# Side-chain chemistry at the interface between a minibinder and a TfoX N-terminal domain protein

A surface that mixes aromatic rings and methionines with arginines and lysines poses two chemical problems at once. A binder must shield the nonpolar groups from water while leaving the charges solvated or paired. The TfoX N-terminal domain-containing protein of Candidatus Rokubacteria bacterium presents such a site. Every statement about binding here rests on a predicted interface, so structures and outcomes alike are computed, not measured.

Target sequence: MPAGAGVKWPPAPAALVRRFALATGRLRGVEARKMFGYPAVFVNGNMIAGLVRDRMAIRLAAGDRERFLVLPGATPFIAMKGRVMKQWAVVPPAMLKSPAQLGRWLTRALAHGRSLAPKPVRRSRAK

Starting binder: MDDEDMFKLIRKLVESGLSEYSDEEITEGMFFVAKVTLFGIPVTKEEEKLMNKFMDLVDKLED

Modelled complex:
Amino acid sequence: MPAGAGVKWPPAPAALVRRFALATGRLRGVEARKMFGYPAVFVNGNMIAGLVRDRMAIRLAAGDRERFLVLPGATPFIAMKGRVMKQWAVVPPAMLKSPAQLGRWLTRALAHGRSLAPKPVRRSRAK
Amino acid sequence: MDDEDMFKLIRKLVESGLSEYSDEEITEGMFFVAKVTLFGIPVTKEEEKLMNKFMDLVDKLED
């Protein structure tokens, strides 16, 4: 079967979408978007967090990412077998229930995103 | 956007060697590859090779 022809991407769980929106809504200077139907946030054209399937991914500076990955249940974000997205980690499920902890890490992600070179944001209406 | 549009984007990025890329385009490609993998979407051998080439280039860029 040809890959991707007419495949529907299932929506993220509603509870996860709500938790993501609440947590990222406290951040100043971010742009909210959807990528393939999944919520994501950007600062100065650089993505810092987003949902994929039933998981939340977060973009962190190298040192912060190392400390994040020590947390129970945190994992690298794997794009395909053997391919780790070096700037990204998957938020552990327990942290999704801890708004204060999640908020602290998102604040660090925001600071990292602001430290990156500004990139043009691609102008697109529907995706 | 359907998967064919994304494979066209990934092919363009690979052919350019990520030259003059935008962070948004690279990130879209990486998240697409991850979603294909996580959902177990079947891909052709040619598409899998393309995704591997893309990730090889991204890995070099992020070094």

The 63-residue minibinder lays its second helix across the target's strands and adjoining loops, while its third helix meets the target loop from Ala79 to Lys86. Each variant is made from the parent, the best design so far. Mutated residues always belong to the binder.

## E62D

Glu62, at the end of helix 3, rests against target Lys86. Shortening it to aspartate leaves predicted binding about the same, and the parent is retained. Asp62 still touches Lys86, suggesting that side-chain length matters little for this contact.

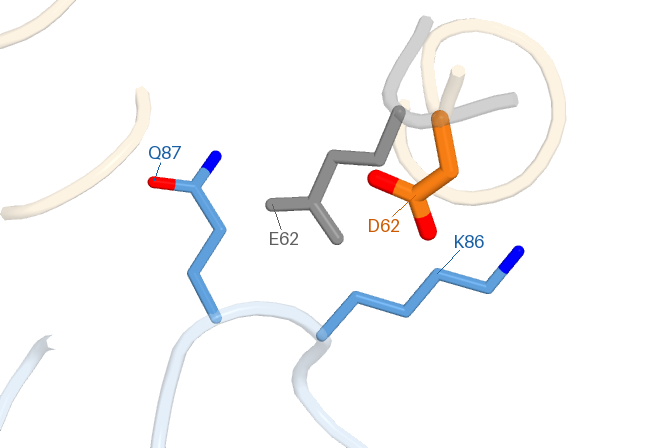
E62D beside target Lys86 and Gln87, with the old side chain gray, the new one orange and target residues blue. Each close-up shows one of several predicted models, with close polar atoms joined by dashes; some don't hold up in repeat predictions, and the text doesn't count them.

## K35V

Lys35 in helix 2 lies against target Trp9, Phe36, Tyr38 and Val52. With valine here, predicted binding is stronger, and the variant becomes the parent. Val35 keeps only the Trp9 contact, so the gain probably comes from removing a charge from nonpolar surroundings.

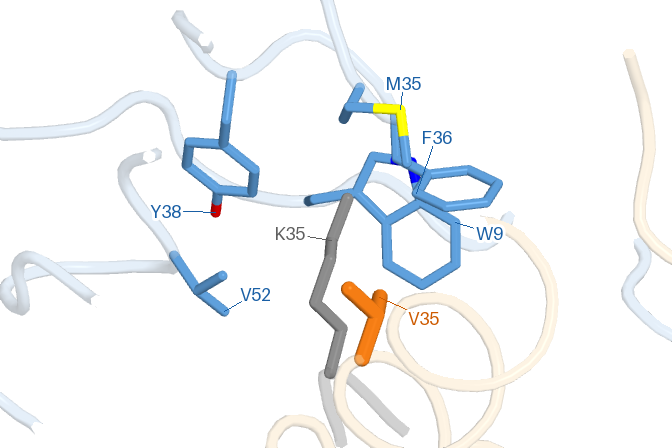
K35V among target Trp9, Phe36, Tyr38 and Val52.

## E24K/E25S/N52E

In helix 2, Glu24 pairs with target Arg33 and touches Phe42, while Glu25 has no steady partner. Asn52 in helix 3 touches target Met80 and hydrogen-bonds to Arg83. The modelled interaction is essentially unchanged, so the parent stays. Lys24 puts a like charge near Arg33, Ser25 remains unengaged, and Glu52 keeps only Met80. Gains and losses may cancel, or each may be small.

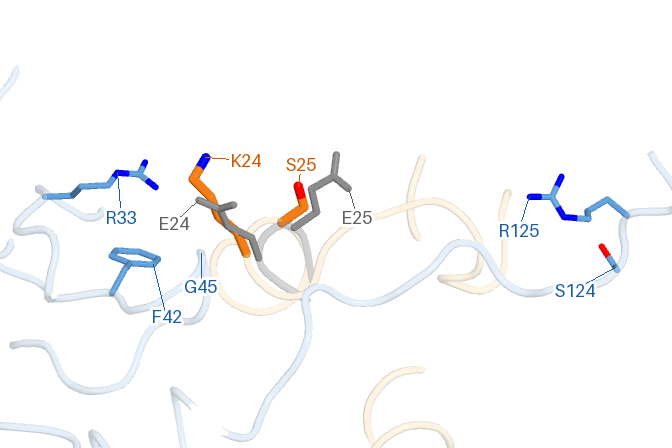
E24K/E25S with target Arg33, Phe42 and Gly45.

## L9Y/T27D/N52F

Leu9 in helix 1 makes no lasting contact, Thr27 in helix 2 touches target Met47, and Asn52 meets target Met80 and Arg83. This variant is a far poorer predicted binder and is dropped. It cannot be placed reliably on the target. Burying a carboxylate against Met47 is one plausible cause, though not an isolated one.

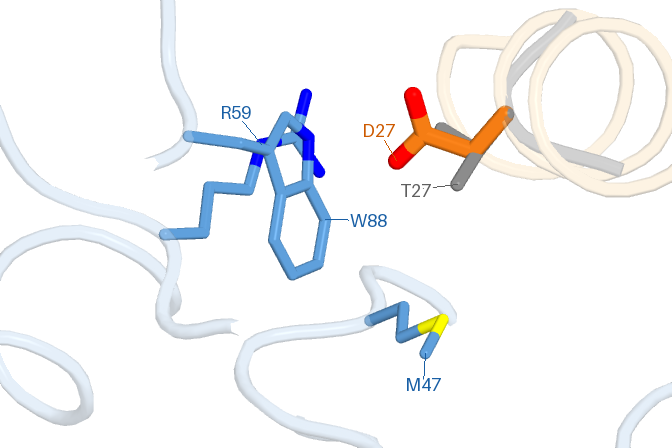
T27D, laid onto the parent's pose, with target Met47, Arg59 and Trp88.

## E28A/N52E/D59N

Glu28 in helix 2 lies against target Met35 and Phe36. In helix 3, Asn52 meets target Met80 and Arg83, and Asp59 pairs with Arg83 and contacts Lys86. The modelled interface improves, and all three mutations are carried forward. Ala28 only grazes its neighbours, Glu52 takes over the salt bridge to Arg83, and Asn59 hydrogen-bonds to the backbone of target Val84. Both the rearranged polar contacts and the removal of an acid from a nonpolar patch may contribute.

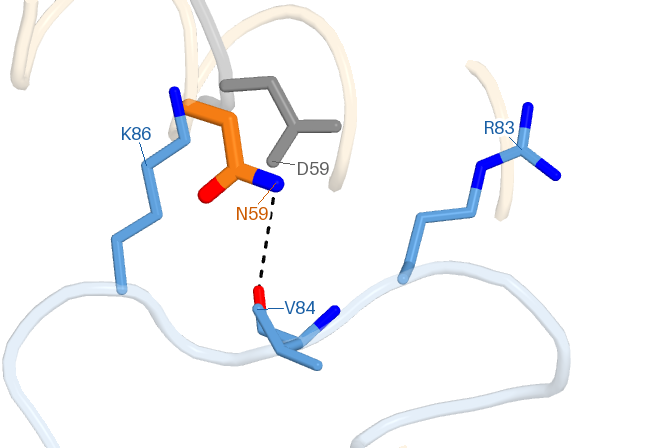
D59N with target Arg83, Val84 and Lys86.

## E24G/M30Y/E52H

Glu24 contacts target Arg33 and Phe42, Met30 in helix 2 touches target Met85, and Glu52 pairs with target Arg83. Predicted binding is much weaker, and the parent stands. No dependable arrangement emerges. Glycine may destabilise the helix, tyrosine may crowd Met85, and histidine lacks the charge for the salt bridge.

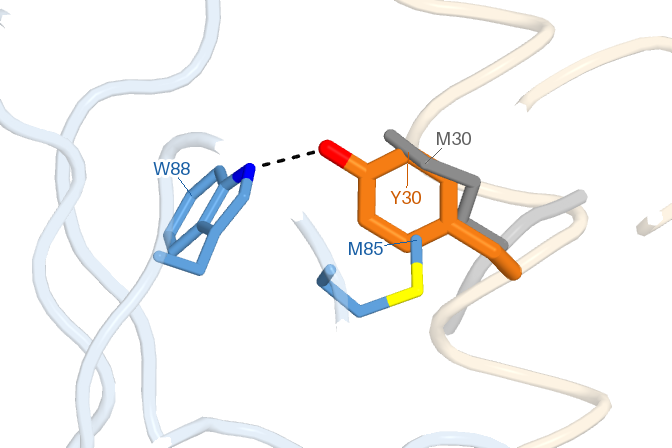
M30Y with target Met85 and Trp88.

## D3Q/F32T/E52K

Asp3 in helix 1 pairs with target Lys8, Phe32 in helix 2 leans on target Phe36, and Glu52 pairs with target Arg83. The modelled interface deteriorates sharply, and the variant is discarded. Its contacts are uncertain, but losing two paired acids and an aromatic ring, while adding lysine near an arginine, could explain the result.

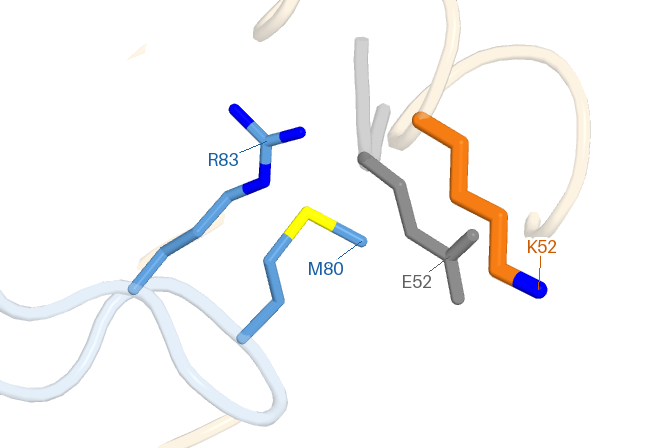
E52K with target Met80 and Arg83.

## E24F/A34V/F39H

Along helix 2, Glu24 meets target Arg33 and Phe42, Ala34 touches target Phe77, and Phe39 lies against target Trp9, Pro10 and Arg53. The variant is expected to be a stronger binder and becomes the parent. Phe24 gives up the salt bridge and covers target Met35 and Phe42, while Val34 also reaches target Ala79. His39 keeps the old ring's neighbours and adds a hydrogen bond to target Tyr38. Elsewhere, binder Glu48 and Glu52 pair with target Lys81. Wider nonpolar coverage and the new polar contacts may share the credit.

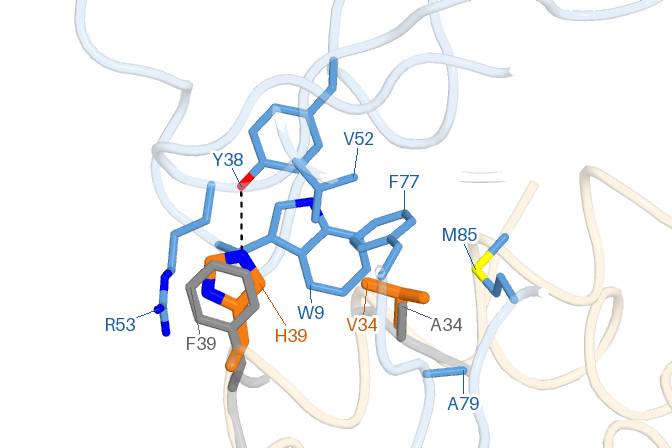
F39H and A34V with target Trp9, Tyr38, Arg53, Phe77 and Ala79.

## F32R

Phe32 sits against target Phe36. When arginine replaces it, the modelled interaction gets weaker, so phenylalanine stays. Arg32 still touches Phe36, but binder Asp3 and Glu48 lose their salt bridges to target Lys8 and Lys81. A neutral ring probably suits this aromatic contact better than a cation does on an already basic surface.

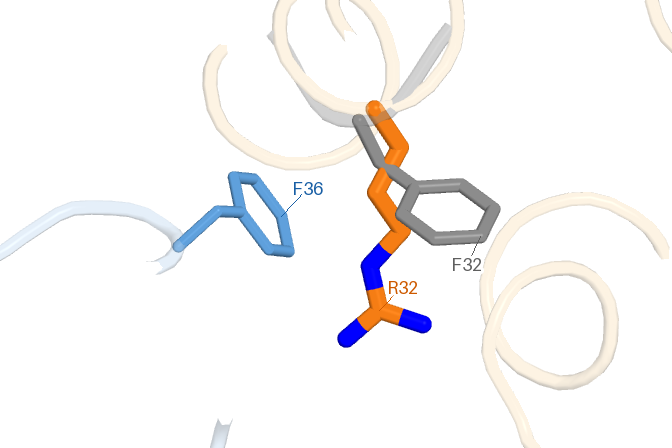
F32R beside target Phe36.

## D3E/V35L/T37N

Asp3 pairs with target Lys8, and Val35 touches target Trp9 and Phe36. Thr37 in helix 2 hydrogen-bonds to the backbone of target Ala79 and touches Met80. The result is a poorer predicted binder, which is not kept. Glu3 preserves its salt bridge and Leu35 extends to target Tyr38 and Val52, but Asn37 loses the backbone bond. The bond from binder His39 to Tyr38 and the salt bridges to target Lys81 also disappear. These polar losses may outweigh the extra packing.

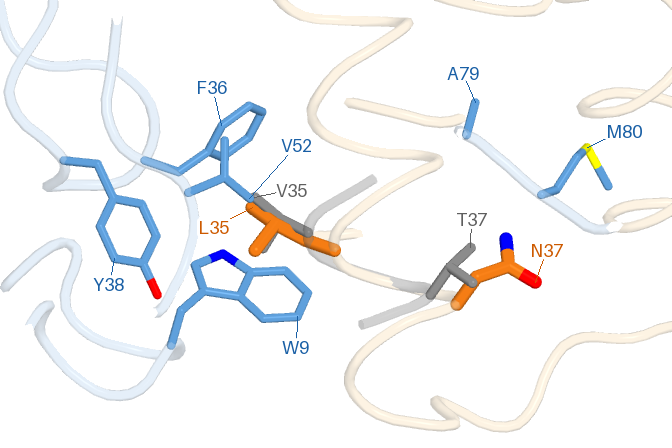
V35L/T37N with target Trp9, Phe36, Tyr38, Val52, Ala79 and Met80.

## F24W/F31L/E48Y

Phe24 covers target Met35 and Phe42, and Glu48 in helix 3 pairs with target Lys81. Phe31, midway along helix 2, nestles among target Phe36, Met47, Val52, Phe77, Met85 and Trp88. Predicted binding is far weaker, and the parent is retained. No trustworthy bound geometry results. Leucine may underfill the pocket, although the other two mutations could also be responsible.

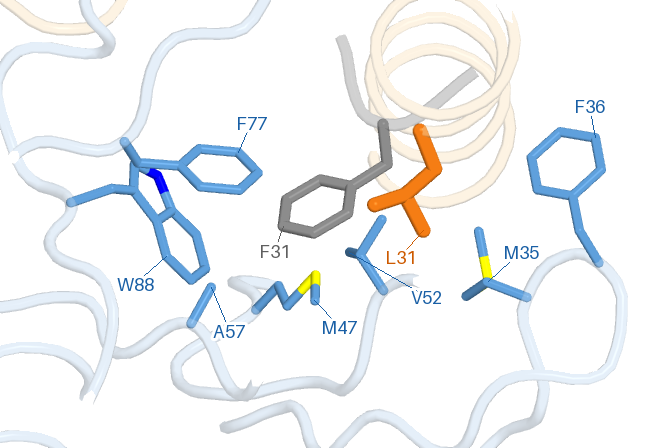
F31L among target Phe36, Met47, Val52, Phe77 and Trp88.

## V35K/N59D/D63N

Val35 touches target Trp9 and Phe36, Asn59 hydrogen-bonds to target Val84 and Lys86, and the terminal Asp63 pairs with Lys86. This variant is expected to be a much weaker binder and is set aside. Its position on the target is unresolved. Returning a charge to the aromatic patch is a likely contributor, consistent with K35V.

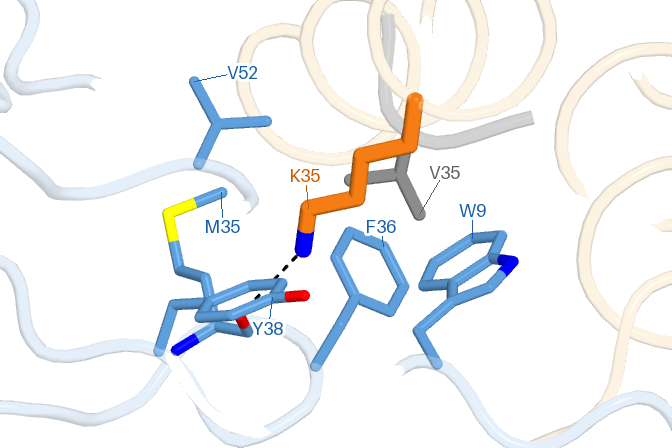
V35K among target Trp9, Phe36, Tyr38 and Val52.

## E48Y

Glu48, paired with target Lys81, is now mutated alone. The modelled interface deteriorates, and glutamate is kept. Tyr48 touches target Met80 instead, and binder Glu52 shifts its salt bridge from Lys81 to target Arg83. Losing an acid beside this basic loop is the likely cost. The decline is smaller than for F24W/F31L/E48Y, implicating at least one of the other mutations there.

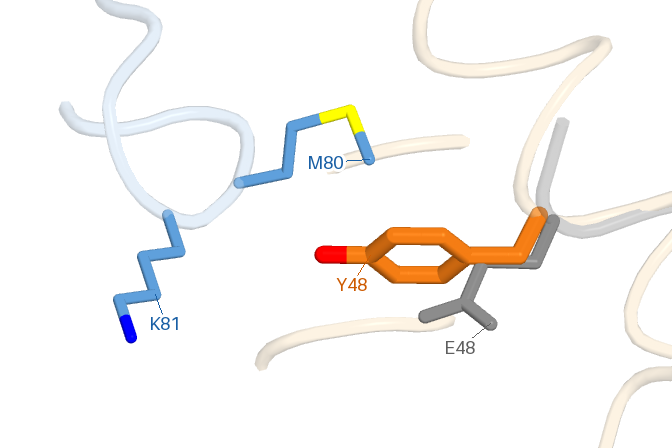
E48Y with target Met80 and Lys81.

## D23L/E52K/E62L

Asp23, early in helix 2, pairs with target Arg59, Glu52 pairs with target Lys81, and Glu62 hydrogen-bonds to target Gln87. The modelled interaction gets much weaker, leaving the parent in place. New contacts cannot be assigned with confidence, but removing three acids and adding a lysine probably undermines the charge match with the target.

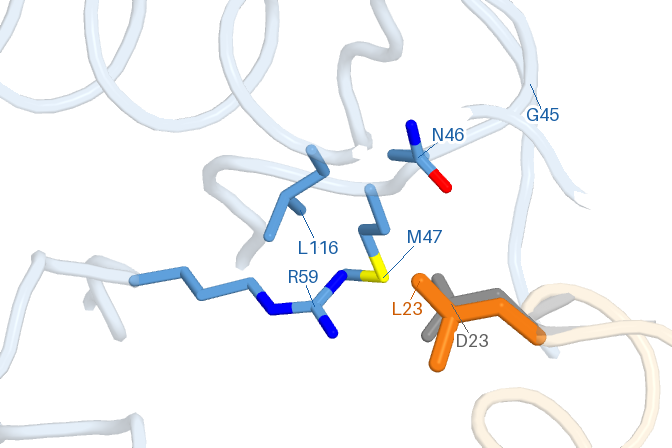
D23L, laid onto the parent's pose, with target Asn46, Met47 and Arg59.

## M30Q/V34A/L38W

Met30 touches target Met85, and Val34 meets target Phe77 and Ala79. Leu38, late in helix 2, rests on target Arg53 and bonds to it through its own backbone. The variant is a better predicted binder and becomes the parent. Gln30 and Ala34 keep their predecessors' partners. Trp38 retains the Arg53 contacts, spreads over target Val52, Arg55 and Phe77, and hydrogen-bonds to the backbone of Ile78. The indole, with its broad face and NH donor, is the likeliest contributor, though it is not tested alone. The gain comes despite losing the salt bridges to target Lys81.

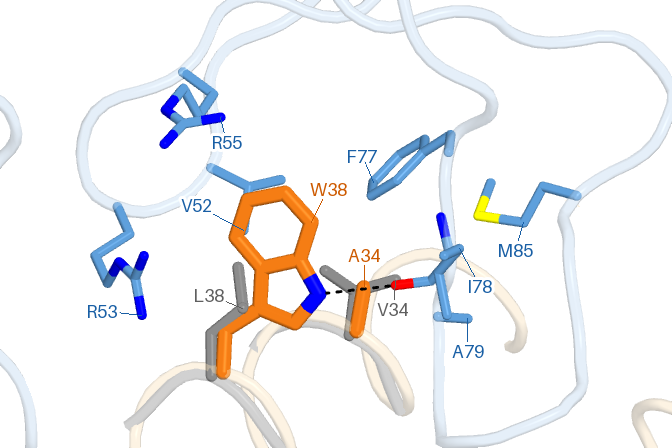
L38W and V34A with target Val52, Arg53, Arg55, Phe77, Ile78 and Ala79.

## M1S/E20V/Y21K

The loop residues Met1 and Glu20 have no stable partners, and Tyr21 only brushes target Pro120 and Val121. Predicted binding holds about level, and the parent remains. None of the new residues engages the target steadily, which probably explains the tolerance.

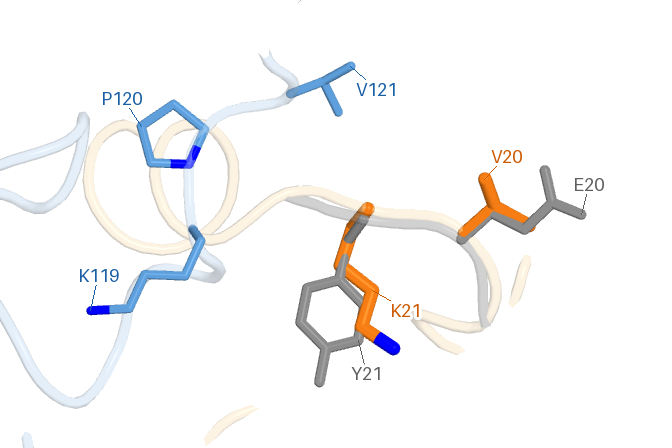
Y21K and E20V with target Lys119, Pro120 and Val121.

## F24L/E52P/M55H

Phe24 covers target Met35 and Phe42. In helix 3, Glu52 touches target Met80 and pairs with Arg83, while Met55 meets target Ala79 and Arg83. The modelled interface deteriorates greatly, and the variant is rejected. Leu24 reaches only Phe42, Pro52 keeps its neighbours without the salt bridge, and His55 trades Ala79 for target Val84, bonding to its backbone. Binder Phe31, Val33 and Val35 also lose contacts. Proline may distort helix 3, compounding the thinner nonpolar packing.

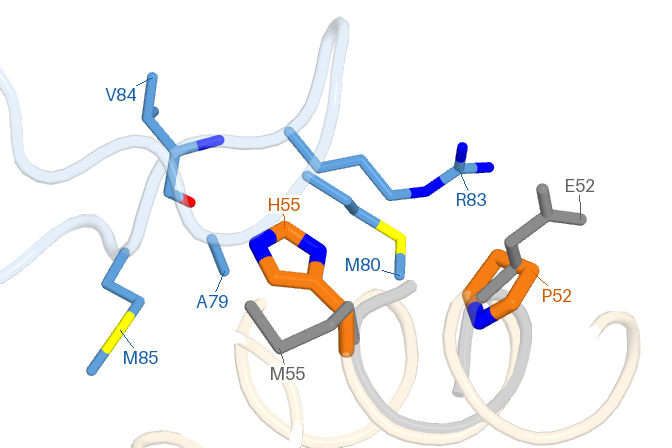
M55H and E52P with target Ala79, Met80, Arg83 and Val84.

## The resulting design

The best design overall comes from the M30Q/V34A/L38W variant: MDDEDMFKLIRKLVESGLSEYSDFEITAGQFFVAVVTWHGIPVTKEEEKLMEKFMDLVNKLED

Relative to the start, it carries E24F/E28A/M30Q/K35V/L38W/F39H/N52E/D59N. Its predicted binding is far stronger, and its interface is modelled with confidence.

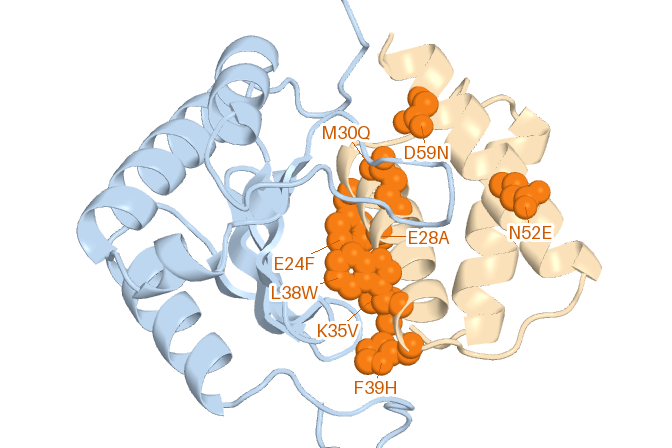
The final complex, with the target pale blue, the binder pale orange and side chains that differ from the start as orange spheres.

## What the predictions favor

The predictions favor a largely nonpolar face on binder helix 2. Phe31 occupies the central pocket, Phe24 covers target Met35 and Phe42, and Phe32 meets target Phe36. Single mutations support valine over lysine at binder position 35 and phenylalanine over arginine at 32, while most other preferences are inferred from combined changes. Position 34 accommodates alanine or valine. At the end of the helix, the favored side chains both pack and hydrogen-bond: Thr37 and Trp38 to the target backbone, and His39 to target Tyr38.

Around this face, the predictions favor acids at binder positions 3, 23, 48 and 52, near the target's lysines and arginines, with asparagine at 59 reaching the target backbone. Binder positions 1, 20, 21 and 25 appear tolerant. The changes to avoid are charges against the aromatic patch and removal of the flanking acids and, less certainly, a smaller residue at 31 or glycine and proline within the contacting helices.